Target: MIKIGVSYCDSKLENYLNWLKRSPVGVEPVILSYKELNSDDLRKCDGLILTGGDDVHPEFYGEPEREGDKYNRERDWFEFKLLDIAFSRNLPILGICRGLQITNVYLRGNLVFDIQTVIGTNHRKDEQTGEDRLHDIFVIDDSKLFNIVGEKRGTVNSSHHQSADRLGEGLRVNAKCEDGVIEGLEWEGDDRFVMLVQWHPERMRDFNSAFSKKLLESFISSILQK
Starting binder: QVQLVESGGGLVQAGGSLTLSCVASGRTSRIQVMGWFRQAPGKEREFVAAINWNGGSTNYADSVKGRFTISRDDAKNTVYLQMNSLKPEETAVYYCAASPIPAFFGKEEYYQYWGQGTQVTVSS

The predicted pose of the binder on its target:
């Protein structure tokens, strides 16, 4: 049975835990919480999932706060510590939504502070229904993501207002929306598994989509191979 | 591991200026924050200033704002502390500190690497 560290998030944590039950092998999730300060438990894990949540504080990439945005500096600091441990131990990392963003910042990248303001398109969930939006993404042909999903285009869910802008060191783009918004990043080299997605594979309506099922399987495979 | 070596300390008259340097070596690609703390005789070590490598955000203790400037030279893995209008009460051992975590807060617990310190003496 493999142990996977899962960063605590204040809402919808159960989606990630239930998604992991779809693993082809037995998985023991280890909850890593900024409320418990148990980052050292990651040293007993075989991989790391970084979950969704509030914005990463812009001070960590040299930008001012924005009025109306929600931040949690304690969670930011705790997840930076998880990333330090994971990179030092060369653990496989899967970053989801916020998890993509904080990993990009950890690697000295930055973020588009608000997609609607800067680009003019809307990537937030639908406020009237409370459901994720759906949009198409384009997968880059020579990416590891393409090798995982086997599709040049896919439909994924969306519930975010920020995205990566300047890439973190060692990362490359693996998927974009038509409006140019980055939807995926990955480690460029072959020495690590770091897969970062801006959508929510853990709560897609169709868990058999390659953008949920194959993504989970590739993460598990990276743990088993090493 | 990261090693930090401070330099530039010495004796200066009140109202004078001094520049401290700290050179990082070893696994410097892991450094996200560098900063300065100081410890006067008989007192607890206190925060002075820090700089974040991503975007260059800075944090200063209130007591030094407007008089001290922290800056960095990424090519040399070096951080500088320019201290102007020095006061006798700023006599202390000044320590360079660094963190592999991008959290440039003013508490010792966020810094994992420490230099051995350099003495600054401000005479009246």
């Amino acid at each position: 049975m493999i142990k996977i560290g899962v960063s605590y998030c204040d809402s919808k944590l159960e989606n990630y835990l239930n998604w992991l039950k779809r693993s082809p092998v037995g998985v023991e999730p280890v909850i890593l919480s900024y409320k418990e300060l148990n980052s050292d438990d990651l040293r007993k894990c075989d991989g790391l999932i970084l979950t969704g949540g509030d914005d990463v504080h812009p001070e960590f990439y040299g930008e001012p706060e924005r009025e109306g945005d929600k931040y949690n500096r304690e969670r930011d600091w705790f997840e930076f510590k998880l990333l330090d441990i994971a990179f030092s131990r060369n653990l496989p990392i899967l970053g989801i939504c916020r998890g993509l963003q904080i990993t990009n910042v950890y690697l000295r990248g930055n973020l588009v502070f608000d997609i609607q303001t800067v680009i003019g398109t809307n990537h937030r969930k639908d406020e009237q229904t409370g459901e994720d939006r759906l949009h198409d993404i384009f997968v880059i042909d020579d990416s590891k993501l393409f090798n995982i999903v086997g599709e040049k285009r896919g439909t994924v869910n969306s519930s975010h207002h920020q995205s990566a802008d300047r890439l973190g060191e060692g990362l490359r783009v693996n998927a974009k929306c038509e409006d140019g918004v980055i939807e995926g990043l990955e480690w460029e080299g072959d020495d690590r598994f770091v897969m970062l997605v801006q959508w929510h594979p853990e709560r897609m309506r169709d868990f058999n989509s390659a953008f949920s099922k194959k993504l989970l399987e590739s993460f598990i495979s990276s743990i088993l191979q090493k | 591991q990261v090693q930090l070596v401070e330099s530039g300390g010495g004796l200066v008259q009140a109202g004078g200026s001094l520049t401290l340097s700290c050179v990082a070596s070893g696994r410097t690609s892991r450094i996200q924050v560098m900063g300065w703390f100081r410890q006067a005789p008989g007192k607890e070590r206190e925060f002075v200033a820090a700089i974040n490598w991503n975007g260059g955000s800075t944090n200063y203790a209130d007591s030094v704002k407007g008089r001290f400037t922290i800056s960095r030279d990424d090519a040399k893995n070096t951080v500088y502390l320019q201290m102007n209008s020095l006061k006798p009460e700023e006599t202390a051992v000044y320590y360079c500190a660094a963190s592999p975590i991008p959290a440039f807060f003013g508490k010792e617990e966020y810094y994992q690497y420490w230099g051995q310190g350099t003495q600054v003496t401000v005479s009246s």

The target is a putative glutamine amidotransferase from Candidatus Kryptonia, and the sequence shown may be just one domain of it. The binder is a nanobody, numbered here simply by counting along the chain. In this document, every structure and every binding outcome is a computational inference, not an observation.

The site on the target mixes helices and loops. Phe60, Trp77, Phe80 and Tyr106 offer aromatic surface, while Glu59, Glu74 and Asp84 bring negative charge and Arg73, Arg108 and Arg166 bring positive charge. The nanobody meets it with all three of its variable loops. In CDR1, Arg30 forms a salt bridge with the target's Asp84. In CDR2, Asn54 and Ser57 form hydrogen bonds with the target, several of them to its backbone. CDR3 lays Ile101, Pro102, Phe104, Phe105 and Tyr110 across the helices.

Each candidate below carries one swap and is compared with the current lead, which at first is the starting design. A candidate that ranks better becomes the lead; otherwise the lead stays.

The first candidate is N54L, in CDR2. It ranks far worse than the current lead, which stays. In the lead, Asn54 hydrogen-bonds to the backbone of the target's Phe60, Val105 and Gly109 and to Arg166, and it rests against Tyr61 and Arg108. With Leu54, the model no longer finds a dependable placement for the nanobody. A likely reason is that leucine is similar in size but has no polar group to replace those hydrogen bonds.

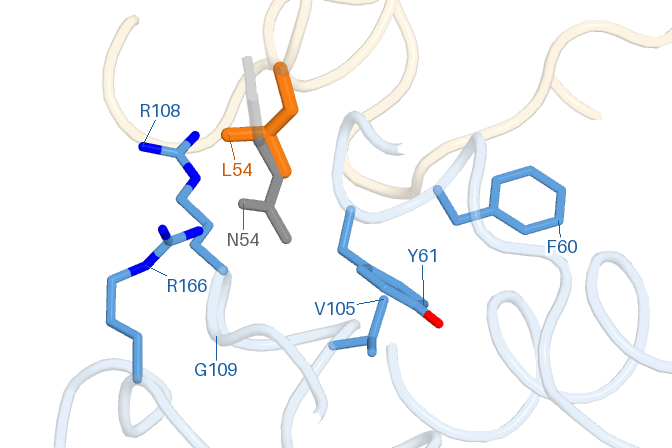
Close-up of N54L with the target's Phe60, Tyr61, Val105, Arg108, Gly109 and Arg166 in blue, the old side chain in gray and the new one in orange. These views use one predicted model apiece and draw its polar contacts as dashes; only those that persist from model to model count as bonds in the text.

P102W moves to CDR3, and this candidate too is expected to be a much weaker binder, so the lead is unchanged. Pro102 sits against the target's Phe80 and Tyr106. Tryptophan might seem a natural partner for two aromatic rings, yet the predicted complex loses its definition. The much larger side chain may simply not fit here.

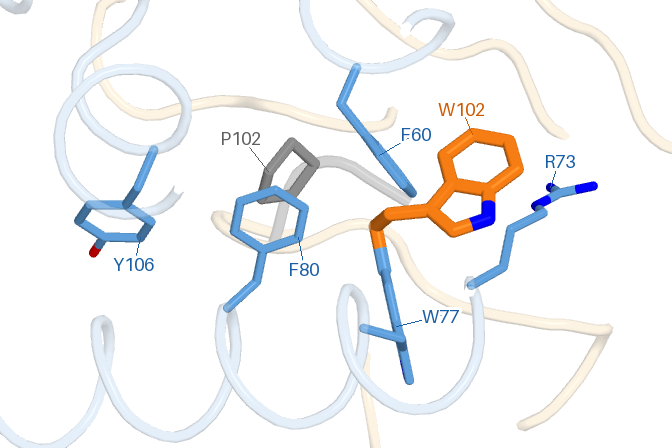
Close-up of P102W with the target's Phe60, Arg73, Trp77, Phe80 and Tyr106.

N54G returns to the CDR2 asparagine and removes its side chain altogether. The candidate ranks far worse, and the lead holds. Glycine can make none of the side-chain hydrogen bonds that Asn54 makes to Phe60, Val105, Gly109 and Arg166, and again no reliable arrangement emerges. Leucine and glycine differ greatly in size but share the lack of a polar side chain, which suggests that polarity matters at this position.

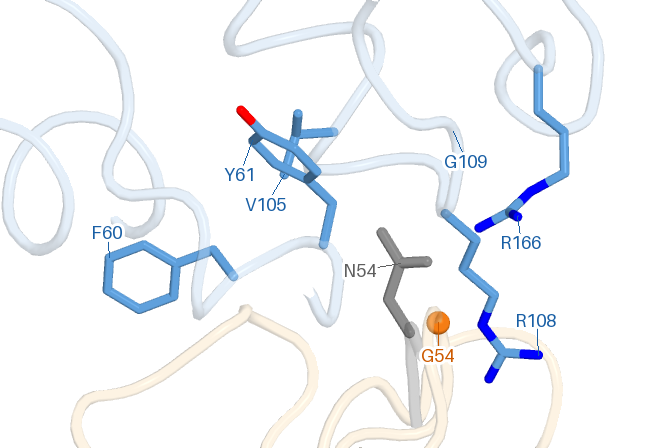
Close-up of N54G with the target's Phe60, Tyr61, Val105, Arg108, Gly109 and Arg166.

W53V changes the residue next door. It ranks far worse than the lead, which is kept. Trp53 only grazes the target's Arg108, so the lost contact looks too small to account for so large a drop. With Val53 the model cannot settle the complex, and the contacts do not say why.

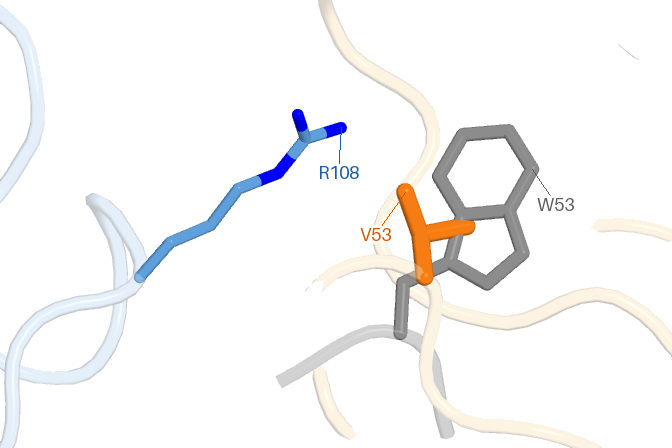
Close-up of W53V with the target's Arg108.

With P100Y, in CDR3, the candidate ranks about level with the lead and does not replace it. Pro100 leans on the target's Asp84, whereas Tyr100 makes only light contact with Asp84 and Tyr106. The larger aromatic side chain finds no firm new partner, which fits a result that barely moves.

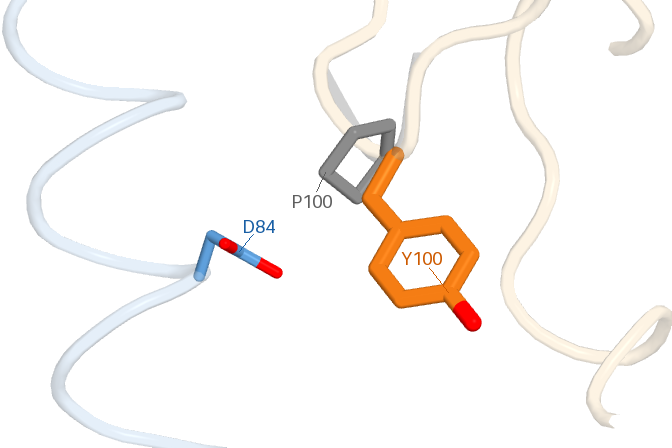
Close-up of P100Y with the target's Asp84.

Y110H, near the end of CDR3, ranks better than the starting design and becomes the current lead. Tyr110 lies against the target's Trp77, and so does His110. Both side chains are aromatic rings, so it makes sense that the contact survives the swap. The contacts do not show where the improvement comes from.

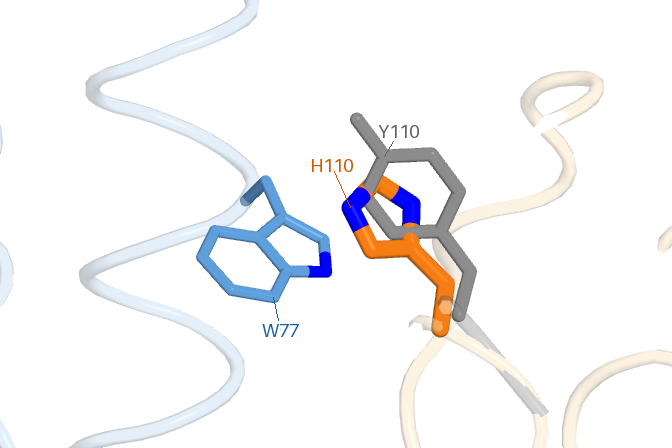
Close-up of Y110H with the target's Trp77.

The next candidate adds F104R to that lead. It comes out about even, so the lead remains the one with His110. Phe104 touches the target's Glu59 and Phe60; Arg104 keeps Phe60 but reaches Arg73, a residue of the same charge. Elsewhere, Arg30 loses its hydrogen bond to Ser88, and Ser57 trades its hydrogen bond to the backbone of Glu59 for contact with Gly62. Two positive charges close together should be unfavorable, which may be why the longer side chain brings no gain.

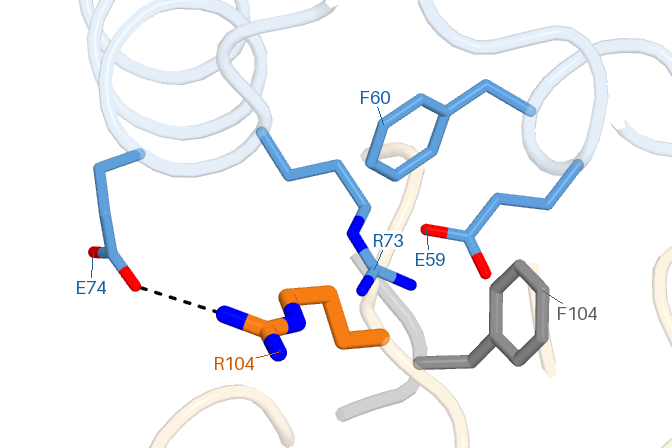
Close-up of F104R with the target's Glu59, Phe60, Arg73 and Glu74.

P102V tries a smaller nonpolar side chain where tryptophan was tried before. This candidate is expected to bind far more weakly, and the lead stands. In the lead, Pro102 rests on the target's Phe80; with Val102 the complex has no trustworthy placement. Valine is close to proline in size and is also nonpolar, so bulk alone cannot explain both results here. Proline's ring stiffens the backbone, and that may be part of what this loop needs.

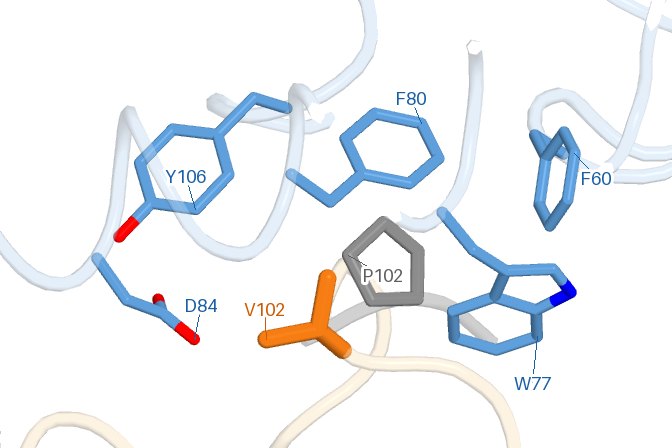
Close-up of P102V with the target's Phe60, Trp77, Phe80, Asp84 and Tyr106.

Q32F, in CDR1, leaves the ranking about where it was, and the lead carries on. Gln32 hydrogen-bonds to the backbone of the target's Tyr106, while Phe32 gives that up and lies against Arg108. Around it, Arg30 exchanges a hydrogen bond to Ser88 for one to Tyr106, Asn52 loses its hydrogen bond to the backbone of Phe60, and Trp53 loses its contact with Arg108. The new contacts seem to roughly offset the lost ones.

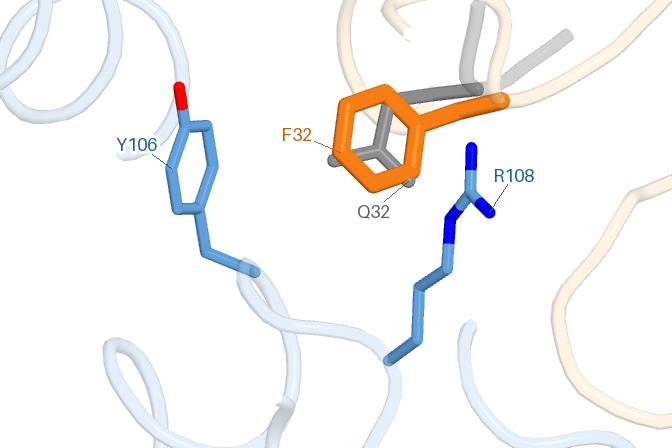
Close-up of Q32F with the target's Tyr106 and Arg108.

N54G appears again, this time on the lead that carries His110. It ranks far worse once more, and the lead is retained. The model does place this version, so the loss can be read directly: Gly54 has only faint contact with the target's Tyr61 and Arg166, and all the side-chain hydrogen bonds of Asn54 are gone. Arg30 also loses its bond to Ser88, Ser57 its bond to the backbone of Glu59, and Trp53 its contact with Arg108. Small gains, Ser57 against Gly62 and Phe105 against Glu59, do not appear to compensate.

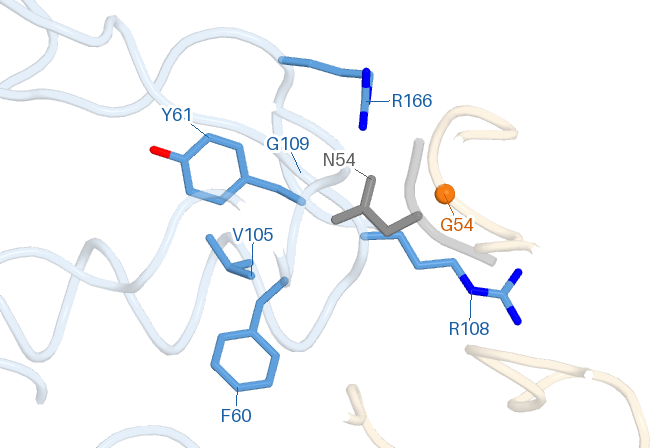
Close-up of N54G on the lead with His110, with the target's Phe60, Tyr61, Val105, Arg108, Gly109 and Arg166.

S57K, also in CDR2, ranks worse than the lead, though not as drastically, and is not carried forward. Ser57 hydrogen-bonds to the backbone of the target's Glu59; Lys57 loses this and merely brushes Gly62. Hydrogen bonds made by Arg30 to Ser88, by Asn52 to the backbone of Phe60 and by Asn54 to the backbone of Val105 disappear as well. The long, charged lysine finds no salt bridge in return, which may explain the decline.

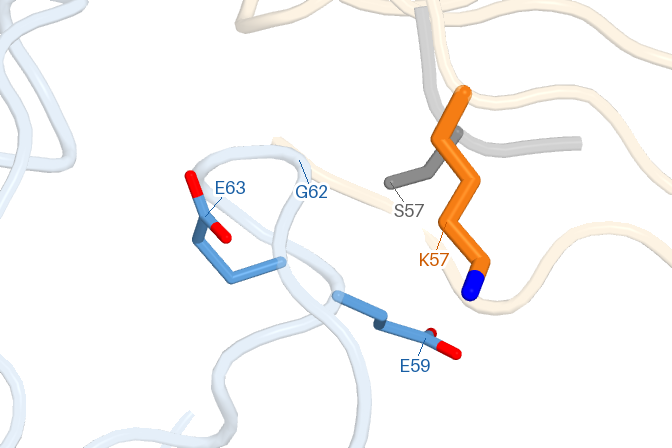
Close-up of S57K with the target's Glu59, Gly62 and Glu63.

F105E puts a negative charge in CDR3. It ranks far better than the lead and takes its place, so His110 and Glu105 now go forward together. Phe105 sits among the target's Phe60, Arg73 and Trp77. Glu105 gives up the two aromatic neighbors but stays on Arg73 and forms a salt bridge with it. The binder's Lys107 also gains a salt bridge with Glu74, while Asn52 loses its hydrogen bond to the backbone of Phe60. Pairing opposite charges is the likeliest source of the gain.

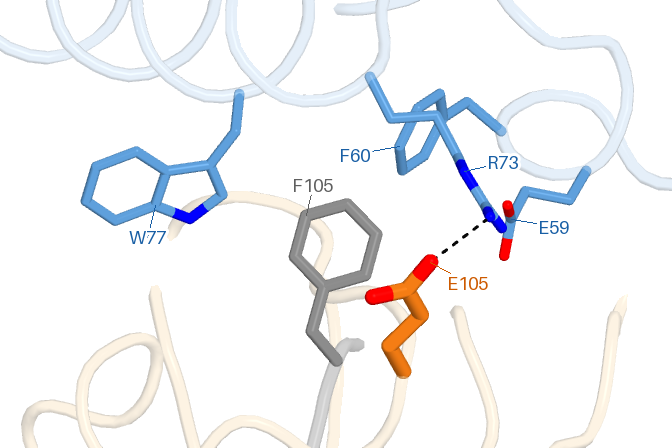
Close-up of F105E with the target's Glu59, Phe60, Arg73 and Trp77.

G55S adds a small side chain in CDR2, and the candidate ranks far worse than the new lead, which stays. Gly55 lies only lightly against the target's Tyr61 and Gly62. With Ser55, the model loses its grip on how the two proteins meet. There may be little room for even a small side chain, but the contacts alone do not settle it.

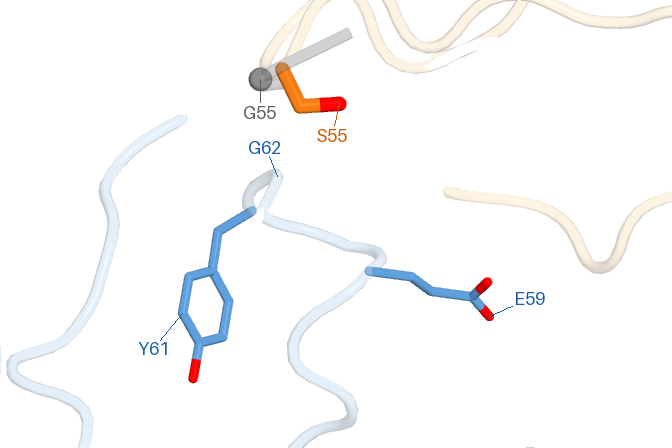
Close-up of G55S with the target's Glu59, Tyr61 and Gly62.

N54Y gives position 54 a side chain that is both large and polar. It, too, is predicted to be a far weaker binder, and the lead is unchanged. Tyr54 keeps the hydrogen bond to the target's Arg166 and the contact with Tyr61, but loses the hydrogen bonds to the backbone of Phe60, Val105 and Gly109, the backbone-to-backbone bond with Gly62 and the contact with Arg108. Ser57 also lets go of Glu59. Tyrosine's bulk probably prevents it from standing in for the compact asparagine.

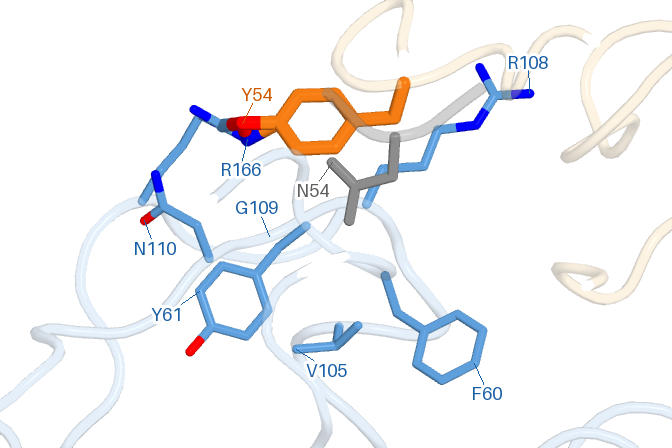
Close-up of N54Y with the target's Phe60, Tyr61, Val105, Arg108, Gly109, Asn110 and Arg166.

The best design overall is therefore the starting nanobody with Y110H/F105E, which ranks far better than the original.

Final binder: QVQLVESGGGLVQAGGSLTLSCVASGRTSRIQVMGWFRQAPGKEREFVAAINWNGGSTNYADSVKGRFTISRDDAKNTVYLQMNSLKPEETAVYYCAASPIPAFEGKEEHYQYWGQGTQVTVSS

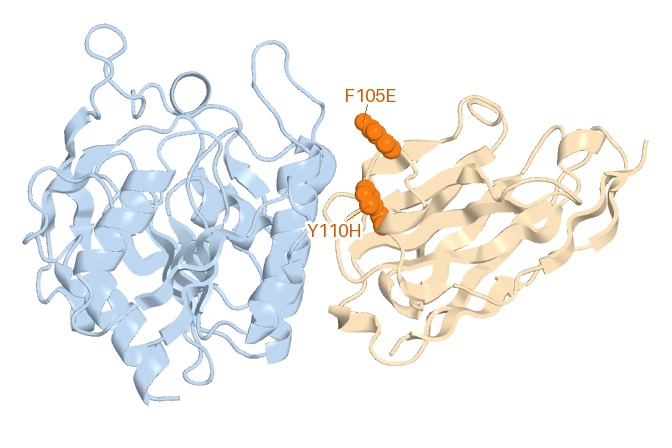
The whole final complex, with the target in pale blue, the binder in pale orange and the side chains that differ from the start, His110 and Glu105, as orange spheres.

For this target, the predictions favor a compact, polar CDR2 that reaches the target's backbone. Asn54 is the clearest case: leucine, glycine and tyrosine all rank far worse, so the position seems to need a side chain that is both small and hydrogen-bonding. Keeping Gly55 and Trp53 is also favored, though each was tested with only one swap and the reasons are unclear. Ser57 is better left small and polar than made into lysine, but its bond to Glu59 may not be decisive, since F104R loses it too and holds level.

In CDR3, the predictions favor a negative side chain at 105 to meet Arg73, and they give no reason to place a positive one nearby at 104. Pro102 should stay, as both a larger and a similarly sized nonpolar replacement rank far worse. At 110, an aromatic ring against Trp77 suits the site, with histidine preferred to tyrosine for reasons the contacts leave open. Positions 100 and 32 look more tolerant, at least of the single swap tried at each. Arg30, opposite Asp84, was never changed; its salt bridge makes chemical sense, but its importance remains untested.